Designing a minibinder against a bacterial PIN domain-containing protein

Target, the PIN domain-containing protein: MGLDLKPGDIIFLDTAPFIYFFKKHPEYFPALELFFNNLYETGAQAITSIITYIELTTHPARSGKHQLVRKYRDYLSHSENISLFPLNMDIADYVVDIRAKYHFKTPDAIQIGTAISCGADCIITNDKSWRRCEAIGVVLVEDL

Starting minibinder: RSVKRGSAEYQMMKFFGEEIKEFMAQQGVNMDGDVEDLSDEELDEMEQAMDAFFQAVDDDDDDQ

Modelled complex:
């Protein structure tokens, strides 16, 4: 039935939860709608990294939709209960450790390293392979 | 179902409202005013347009 959010919770979102919510994925949208509404109701926080920004905006940018790219950036950065964290050296140190220990590709390690560095209580992703990371709890979208 | 004015979908409408209105205008529908000022009927119409808009975002539009 989804996560039981409370004030002060910090949840890291991979890219897929945003895509599934925006596009109303036929299987996963109901749980994600509940999750996002619960953020606003409880005051819990969602965080994400520059990888999500890049992945959401590459196609609009290729199509010349510069206003839409800016709106994705604003949504991730300025939504009341959503924050975007840019890569910095402190986060990069976590990314190195995650890659070295668990052998993730760099984009995945940036997502995971950002989540850990910024204090997320868990990660939501569609990628089952992230469960091999023992440093942070991983919740699959399918299990929400 | 109607869009709730405190919901995550409502928040998306506020952030992407200009792009959704532009999409609606391409379909012959003009929506005036800020999202906060729309009637419930107008919000429902805009939500349907928002669904179509985000479905179209990843379509290959270099065919244009």
């Amino acid at each position: 039935m989804g996560l039981d959010l409370k004030p002060g919770d910090i949840i890291f979102l991979d890219t897929a939860p945003f895509i599934y919510f925006f596009k109303k994925h036929p299987e996963y949208f109901p749980a994600l709608e509940l999750f996002f509404n619960n953020l606003y109701e409880t005051g819990a926080q969602a965080i994400t990294s520059i990888i999500t920004y890049i992945e959401l905006t590459t196609h609009p940018a290729r199509s010349g939709k510069h206003q839409l790219v800016r709106k994705y950036r604003d949504y991730l950065s300025h939504s009341e209960n959503i924050s975007l964290f840019p890569l910095n050296m402190d986060i990069a140190d976590y990314v190195v450790d995650i890659r070295a220990k668990y052998h993730f590709k760099t984009p995945d390690a940036i997502q995971i390293g950002t989540a850990i560095s910024c204090g997320a209580d868990c990660i939501i992703t569609n990628d089952k392979s992230w469960r091999r990371c023992e440093a942070i709890g991983v919740v699959l979208v399918e299990d929400l | 179902r109607s869009v709730k004015r405190g919901s995550a979908e409502y928040q998306m409408m506020k952030f992407f409202g200009e792009e959704i209105k532009e999409f609606m205008a391409q379909q012959g529908v003009n929506m005036d005013g800020d999202v906060e000022d729309l009637s419930d009927e107008e919000l429902d119409e805009m939500e349907q347009a928002m669904d179509a808009f985000f479905q179209a975002v990843d379509d290959d539009d270099d065919d244009q």

Every structure and outcome described here was predicted by computation, not measured in an experiment.

1. The first trial gave the binder isoleucine in place of Glu9 and tyrosine in place of Phe16, and it ranked far lower than the start. In the first helix, Glu9 had formed a salt bridge with target Lys24, while Phe16 had nestled among target Leu68, Lys71, Tyr72 and Tyr75. An added hydroxyl may have suited that pocket poorly, but the variant could not be placed reliably. The start remained the working design.

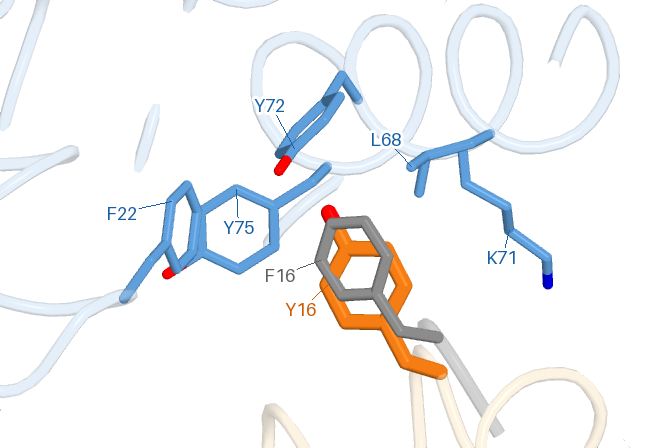
Tyrosine in place of binder Phe16, with the old side chain gray, the new one orange, and target residues including Leu68, Tyr72 and Tyr75 blue. In every panel, a dashed line is a polar contact in that particular model; the text follows the consensus of the predictions, so the two can differ.

2. Leucine in place of Met12, with tyrosine in place of Asp63, was predicted to boost binding. Leu12 touched the same target residues as methionine, Phe21, Phe22 and Tyr75, and may have filled that aromatic patch with less flexibility to lose. Neither residue at position 63, in the binder's tail, made a lasting contact. Both swaps entered the working design, though neither could be credited alone.

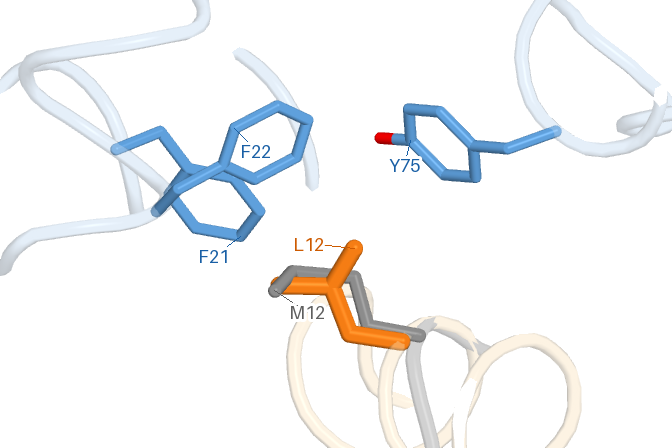
Leucine in place of binder Met12, beside target Phe21, Phe22 and Tyr75.

3. With aspartate in place of Leu12 and glutamine in place of Phe53, the design was expected to be a much weaker binder. No dependable complex emerged. Leu12 had faced the aromatic patch, and Phe53, in the second helix, had rested against target Leu68. Burying a charge or a polar amide against these nonpolar surfaces was probably costly.

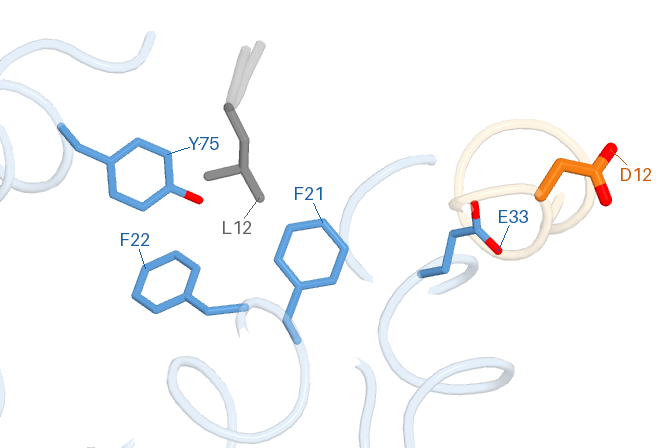
Aspartate in place of binder Leu12, overlaid on the earlier pose near target Phe21, Phe22 and Tyr75.

4. Histidine in place of Phe15 and asparagine in place of Phe54 were predicted to be tolerated, leaving the rank about level. His15 stayed against target Asp74 and Tyr75 and added hydrogen bonds to the target backbone at Lys71 and Tyr75. Asn54 still touched target Phe22 and bonded to its backbone. Polar bonds may have compensated for lost nonpolar surface, but neither swap was kept.

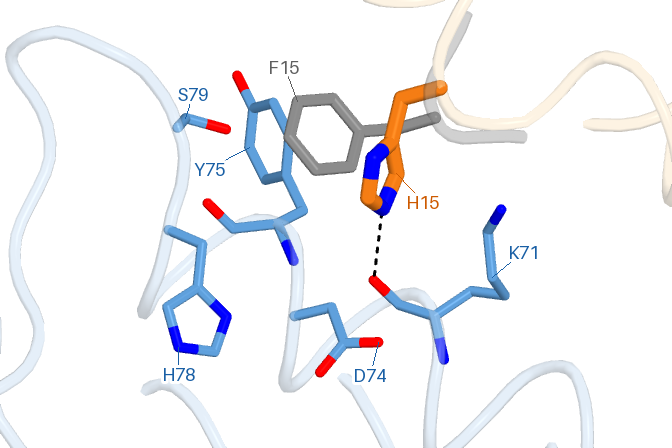
Histidine in place of binder Phe15, with target Lys71, Asp74 and Tyr75.

5. Phenylalanine in place of Ala8, together with isoleucine in place of Phe16, was predicted to be severely damaging. Little Ala8 had fitted against target Phe21, Phe36 and Tyr40, where a ring probably lacked room. Branched isoleucine may also have been a poor substitute for the flat ring of Phe16. Without a trustworthy structure, the causes could not be separated.

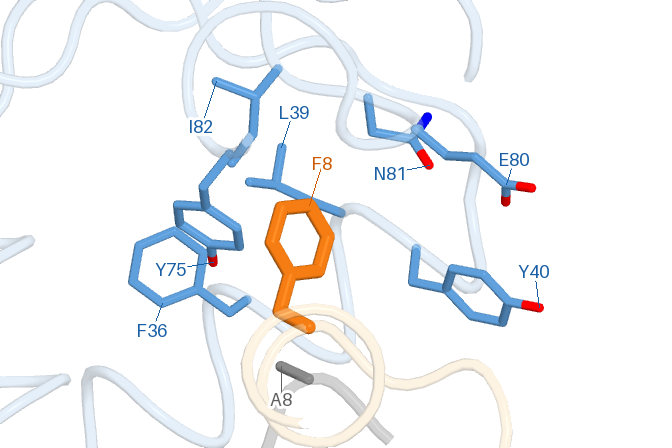
Phenylalanine in place of binder Ala8, near target Phe36, Tyr40 and Tyr75.

6. A variant with valine in place of Glu9 and alanine in place of Asp62 ranked higher and became the working design. Glu9 had paired with target Lys24 but also sat near the like charge of target Glu33. Valine gave up both interactions and leaned on target Phe21, plausibly a good trade. Binder position 62 had no stable contact before or after.

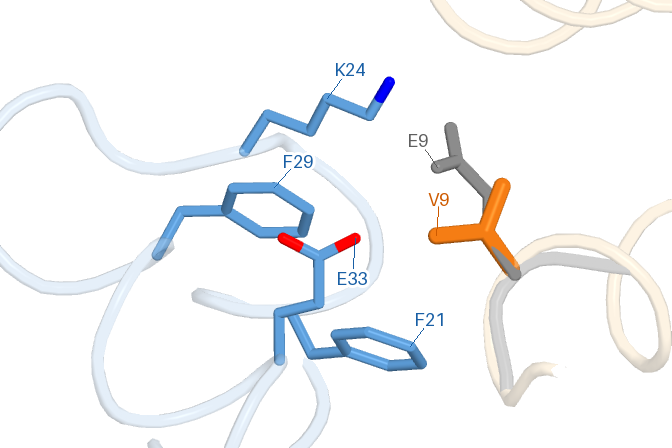
Valine in place of binder Glu9, among target Phe21, Lys24, Phe29 and Glu33.

7. Putting glutamate in place of Val9 and aspartate in place of Tyr63 was predicted to diminish binding sharply. Glu9 lost the contact with target Phe21 and regained both the bridge to target Lys24 and the repulsion from target Glu33. This supported a nonpolar residue there, yet the fall exceeded the previous gain. The tail swap may therefore have mattered too, although its contacts offered no explanation.

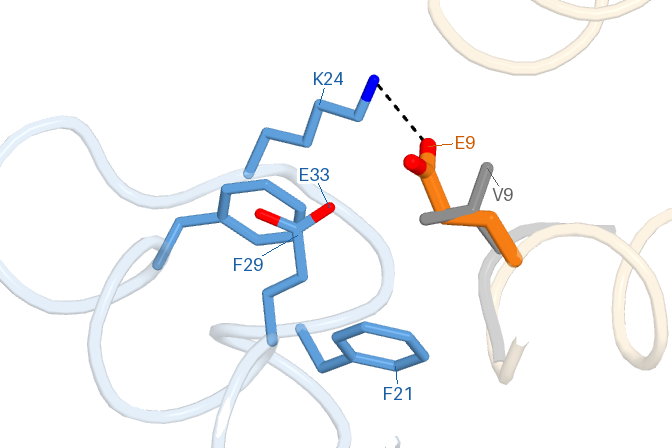
Glutamate in place of binder Val9, among target Phe21, Lys24, Phe29 and Glu33.

8. Proline in place of Arg1 and asparagine in place of Asp58 left the ranking essentially unchanged. The binder's first residue remained unengaged. Asp58 had only grazed target Lys23, whereas Asn58 lay against target Ile19 and Lys23 and hydrogen-bonded to target Tyr72. The loss of a backbone bond between binder Phe54 and target Lys23 may have offset this, and the swaps were set aside.

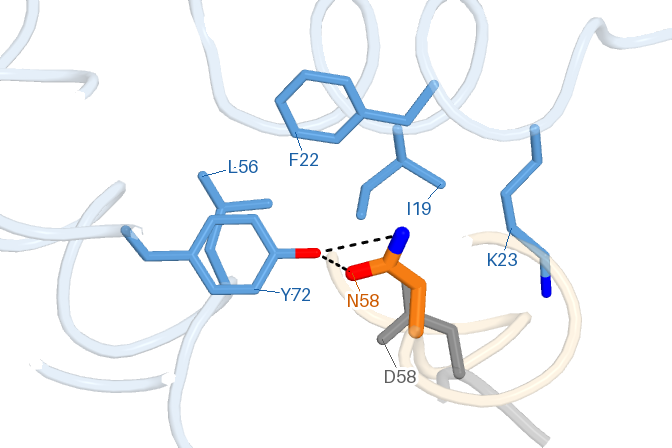
Asparagine in place of binder Asp58, with target Ile19, Lys23 and Tyr72.

9. The next trial, asparagine in place of Glu47 and proline in place of Phe54, ranked far lower. Glu47 had bridged to target Lys24, and Phe54 had covered target Phe22 and Tyr72. Proline lacks the backbone hydrogen that a helix relies on, so it may have distorted the second helix just as a charge pair was removed. The variant's position on the target was too uncertain to confirm this.

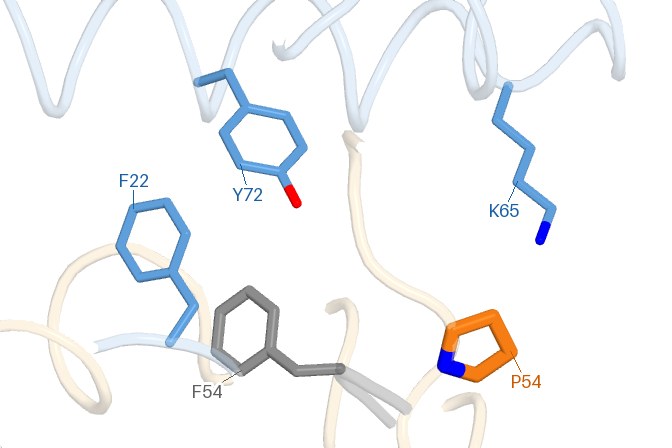
Proline in place of binder Phe54, superimposed on the earlier pose beside target Phe22, Lys65 and Tyr72.

10. Serine in place of Phe16 and tyrosine in place of Gln55 were expected to make a far weaker binder. No credible bound arrangement was found. Serine was probably too small and polar for the pocket lined by target Leu68, Tyr72 and Tyr75. The other swap removed the amide that had bonded to the backbone of target Lys23, so either could have contributed.

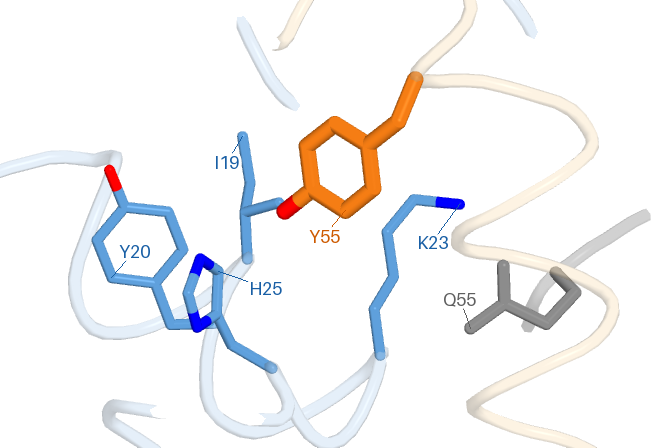
Tyrosine in place of binder Gln55, laid onto the earlier pose near target Ile19, Tyr20 and Lys23.

11. With threonine in place of Leu12 and glutamine in place of Glu19, the design ranked about the same and was not adopted. Thr12 held on to target Phe21 and Phe22 but no longer reached Tyr75. Gln19 still lay along target Leu68 and Lys71, without the salt bridge to the lysine. Neither lost contact seemed essential, perhaps because binder Phe16 now also met target Phe22.

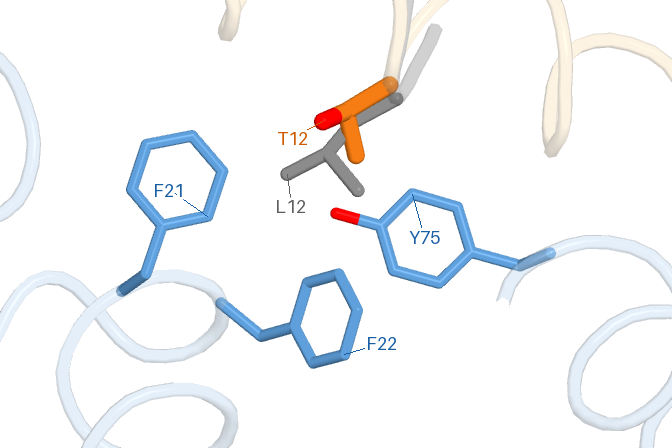
Threonine in place of binder Leu12, beside target Phe21, Phe22 and Tyr75.

12. Isoleucine in place of both Val9 and Phe16 was predicted to diminish binding. Ile9 reached target Phe29 as well as Phe21, but Ile16 lost target Tyr72 and Tyr75 and merely brushed Leu68 and Lys71. Binder Phe54 and Gln55 also lost their hydrogen bonds to target Lys23. The poorly filled pocket was the likelier cause, since every variant lacking Phe16 had ranked lower.

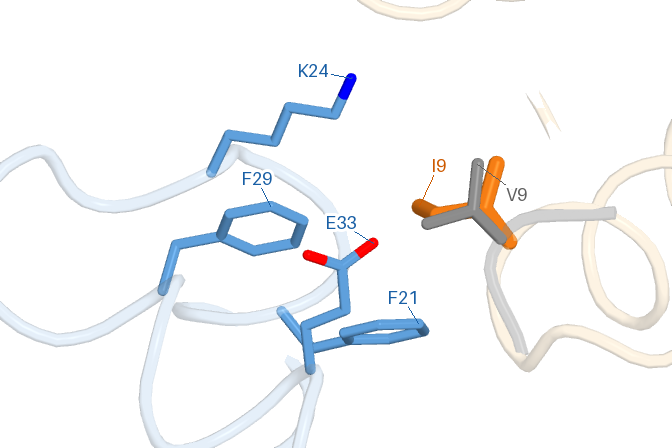
Isoleucine in place of binder Val9, with target Phe21, Phe29 and Glu33.

13. Glutamine in place of Asp58 and glycine in place of Asp59 were predicted to be advantageous. Both aspartates, where the second helix gave way to the tail, had hardly reached target Lys23. Gln58 pressed against target Ile19 and Lys23 and hydrogen-bonded to target Tyr72 and the backbone of target Leu56, which the shorter asparagine had not reached. Gly59 bonded to target Lys23 through its backbone, perhaps helped by glycine's flexibility. The pair joined the working design.

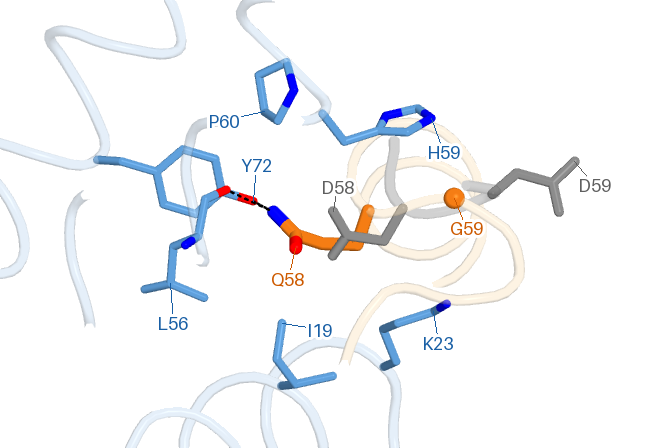
Glutamine and glycine in place of binder Asp58 and Asp59, near target Ile19, Lys23, Leu56 and Tyr72.

14. Aspartate in place of Glu47 and alanine in place of Asp51 made little difference to the rank. Both original acids had paired with target Lys24. Asp47 preserved its bridge and added a backbone hydrogen bond, while Ala51 simply rested on target Lys23 and Lys24. One acidic partner appeared sufficient, and the working design stayed as it was.

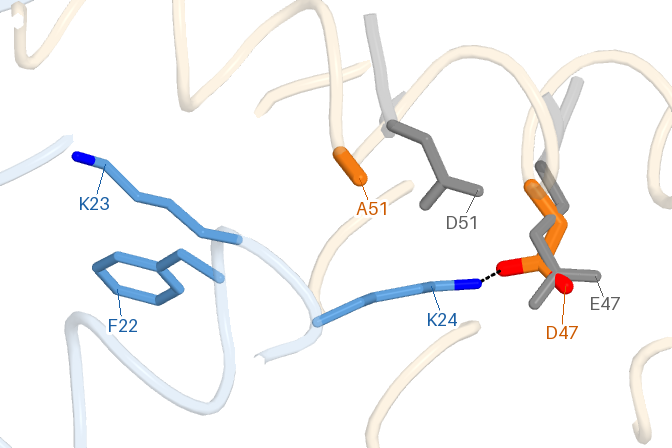
Aspartate and alanine in place of binder Glu47 and Asp51, beside target Phe22, Lys23 and Lys24.

15. Glutamate in place of Ala56, with leucine in place of Ala62, was predicted to be tolerated but brought no gain. Glu56 skimmed target His59, as alanine had, and also Lys65. Leu62 came just within reach of target Ile19 and Glu55. Such glancing contacts probably buried too little surface to matter, and neither swap was retained.

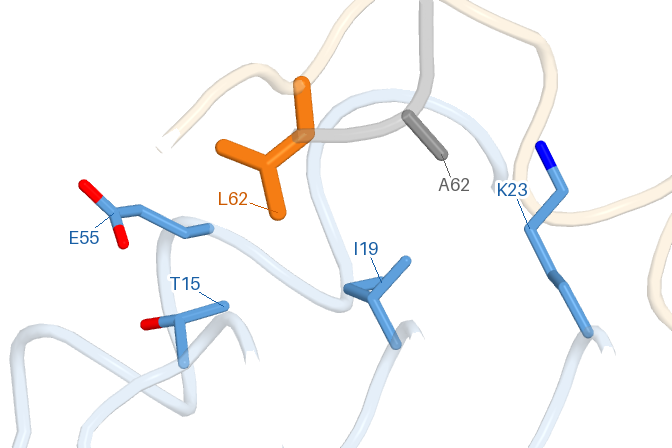
Leucine in place of binder Ala62, near target Thr15, Ile19 and Glu55.

16. A design carrying leucine in place of Ala8 and tyrosine in place of Phe54 ranked much lower. It had no well-defined position on the target. Ala8 had sat close to target Phe21, Phe36, Asn37 and Tyr40, so crowding was again a plausible cause. The extra hydroxyl at binder position 54, beside target Phe22, could also have been responsible.

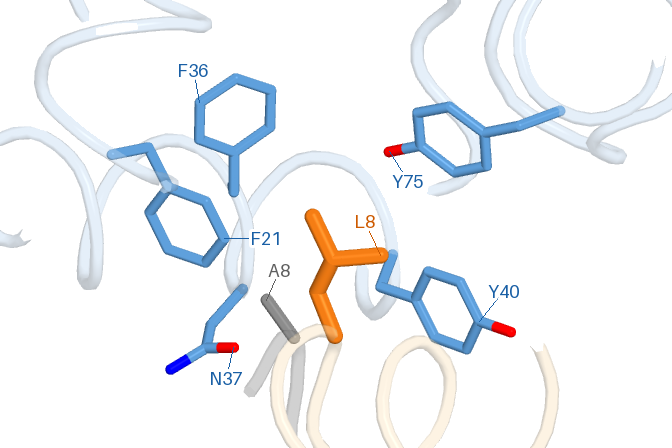
Leucine in place of binder Ala8, among target Phe21, Phe36, Asn37 and Tyr40.

17. Leucine in place of Gln58 and glutamate in place of Asp60 were expected to give a weaker binder. Leu58 touched target Phe22, Lys23 and Tyr72, but it left Ile19 and could not reproduce glutamine's hydrogen bonds. Either acid at binder position 60 only grazed target Lys23. The loss of the amide therefore seemed the likelier explanation.

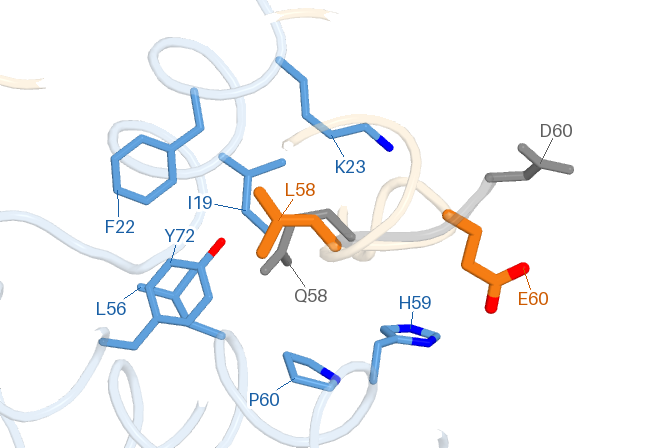
Leucine and glutamate in place of binder Gln58 and Asp60, with target Phe22, Lys23, Leu56 and Tyr72.

18. Methionine in place of Leu12 and tyrosine in place of Phe15 were predicted to be damaging. Met12 kept target Phe21 and Phe22 but lost Tyr75. Tyr15 bonded to the target backbone at His78 and Ser79, yet no longer lay against target Lys71. The result was consistent with the earlier preference for leucine, and it suggested that extra hydrogen bonds need not repay lost packing.

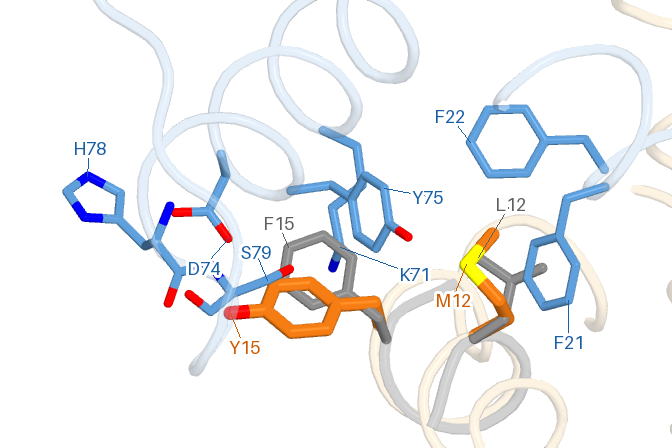
Methionine and tyrosine in place of binder Leu12 and Phe15, near target Phe21, Phe22, Tyr75, His78 and Ser79.

The best design overall came from trial 13 and ranked far higher than the start. It carried Val9, Leu12, Gln58, Gly59, Ala62 and Tyr63, and its interface was predicted with confidence.

Final minibinder: RSVKRGSAVYQLMKFFGEEIKEFMAQQGVNMDGDVEDLSDEELDEMEQAMDAFFQAVQGDDAYQ

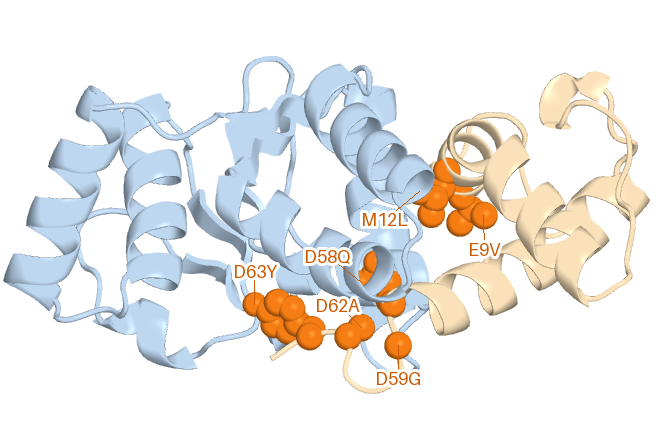
The whole final complex, with the target pale blue, the binder pale orange, and side chains that differ from the start as orange spheres.

On the binder's first helix, the predictions favored a nonpolar face fitted to the target's aromatic surface. That meant small alanine at position 8, valine over glutamate at 9, leucine at 12 and phenylalanine at 16. Phenylalanine also served at 15, although histidine there and threonine at 12 were tolerated.

On the second helix, they favored an acid at 47 facing target Lys24, with the acid at 51 apparently dispensable. Binder Phe53 and Phe54 covered target Leu68 and Phe22, with asparagine an acceptable alternative at 54. Glutamine at 58, followed by glycine, combined packing with hydrogen bonds. In the final model, binder Tyr63 also lay against target Thr15, Ala16 and Ile19.

The predictions argued against bulk at binder position 8, negative charge at 9 or 12, replacing Phe16, proline within the second helix, and leucine at 58. Because every trial combined two swaps, each of these preferences remained an inference, best supported where it recurred with different partners.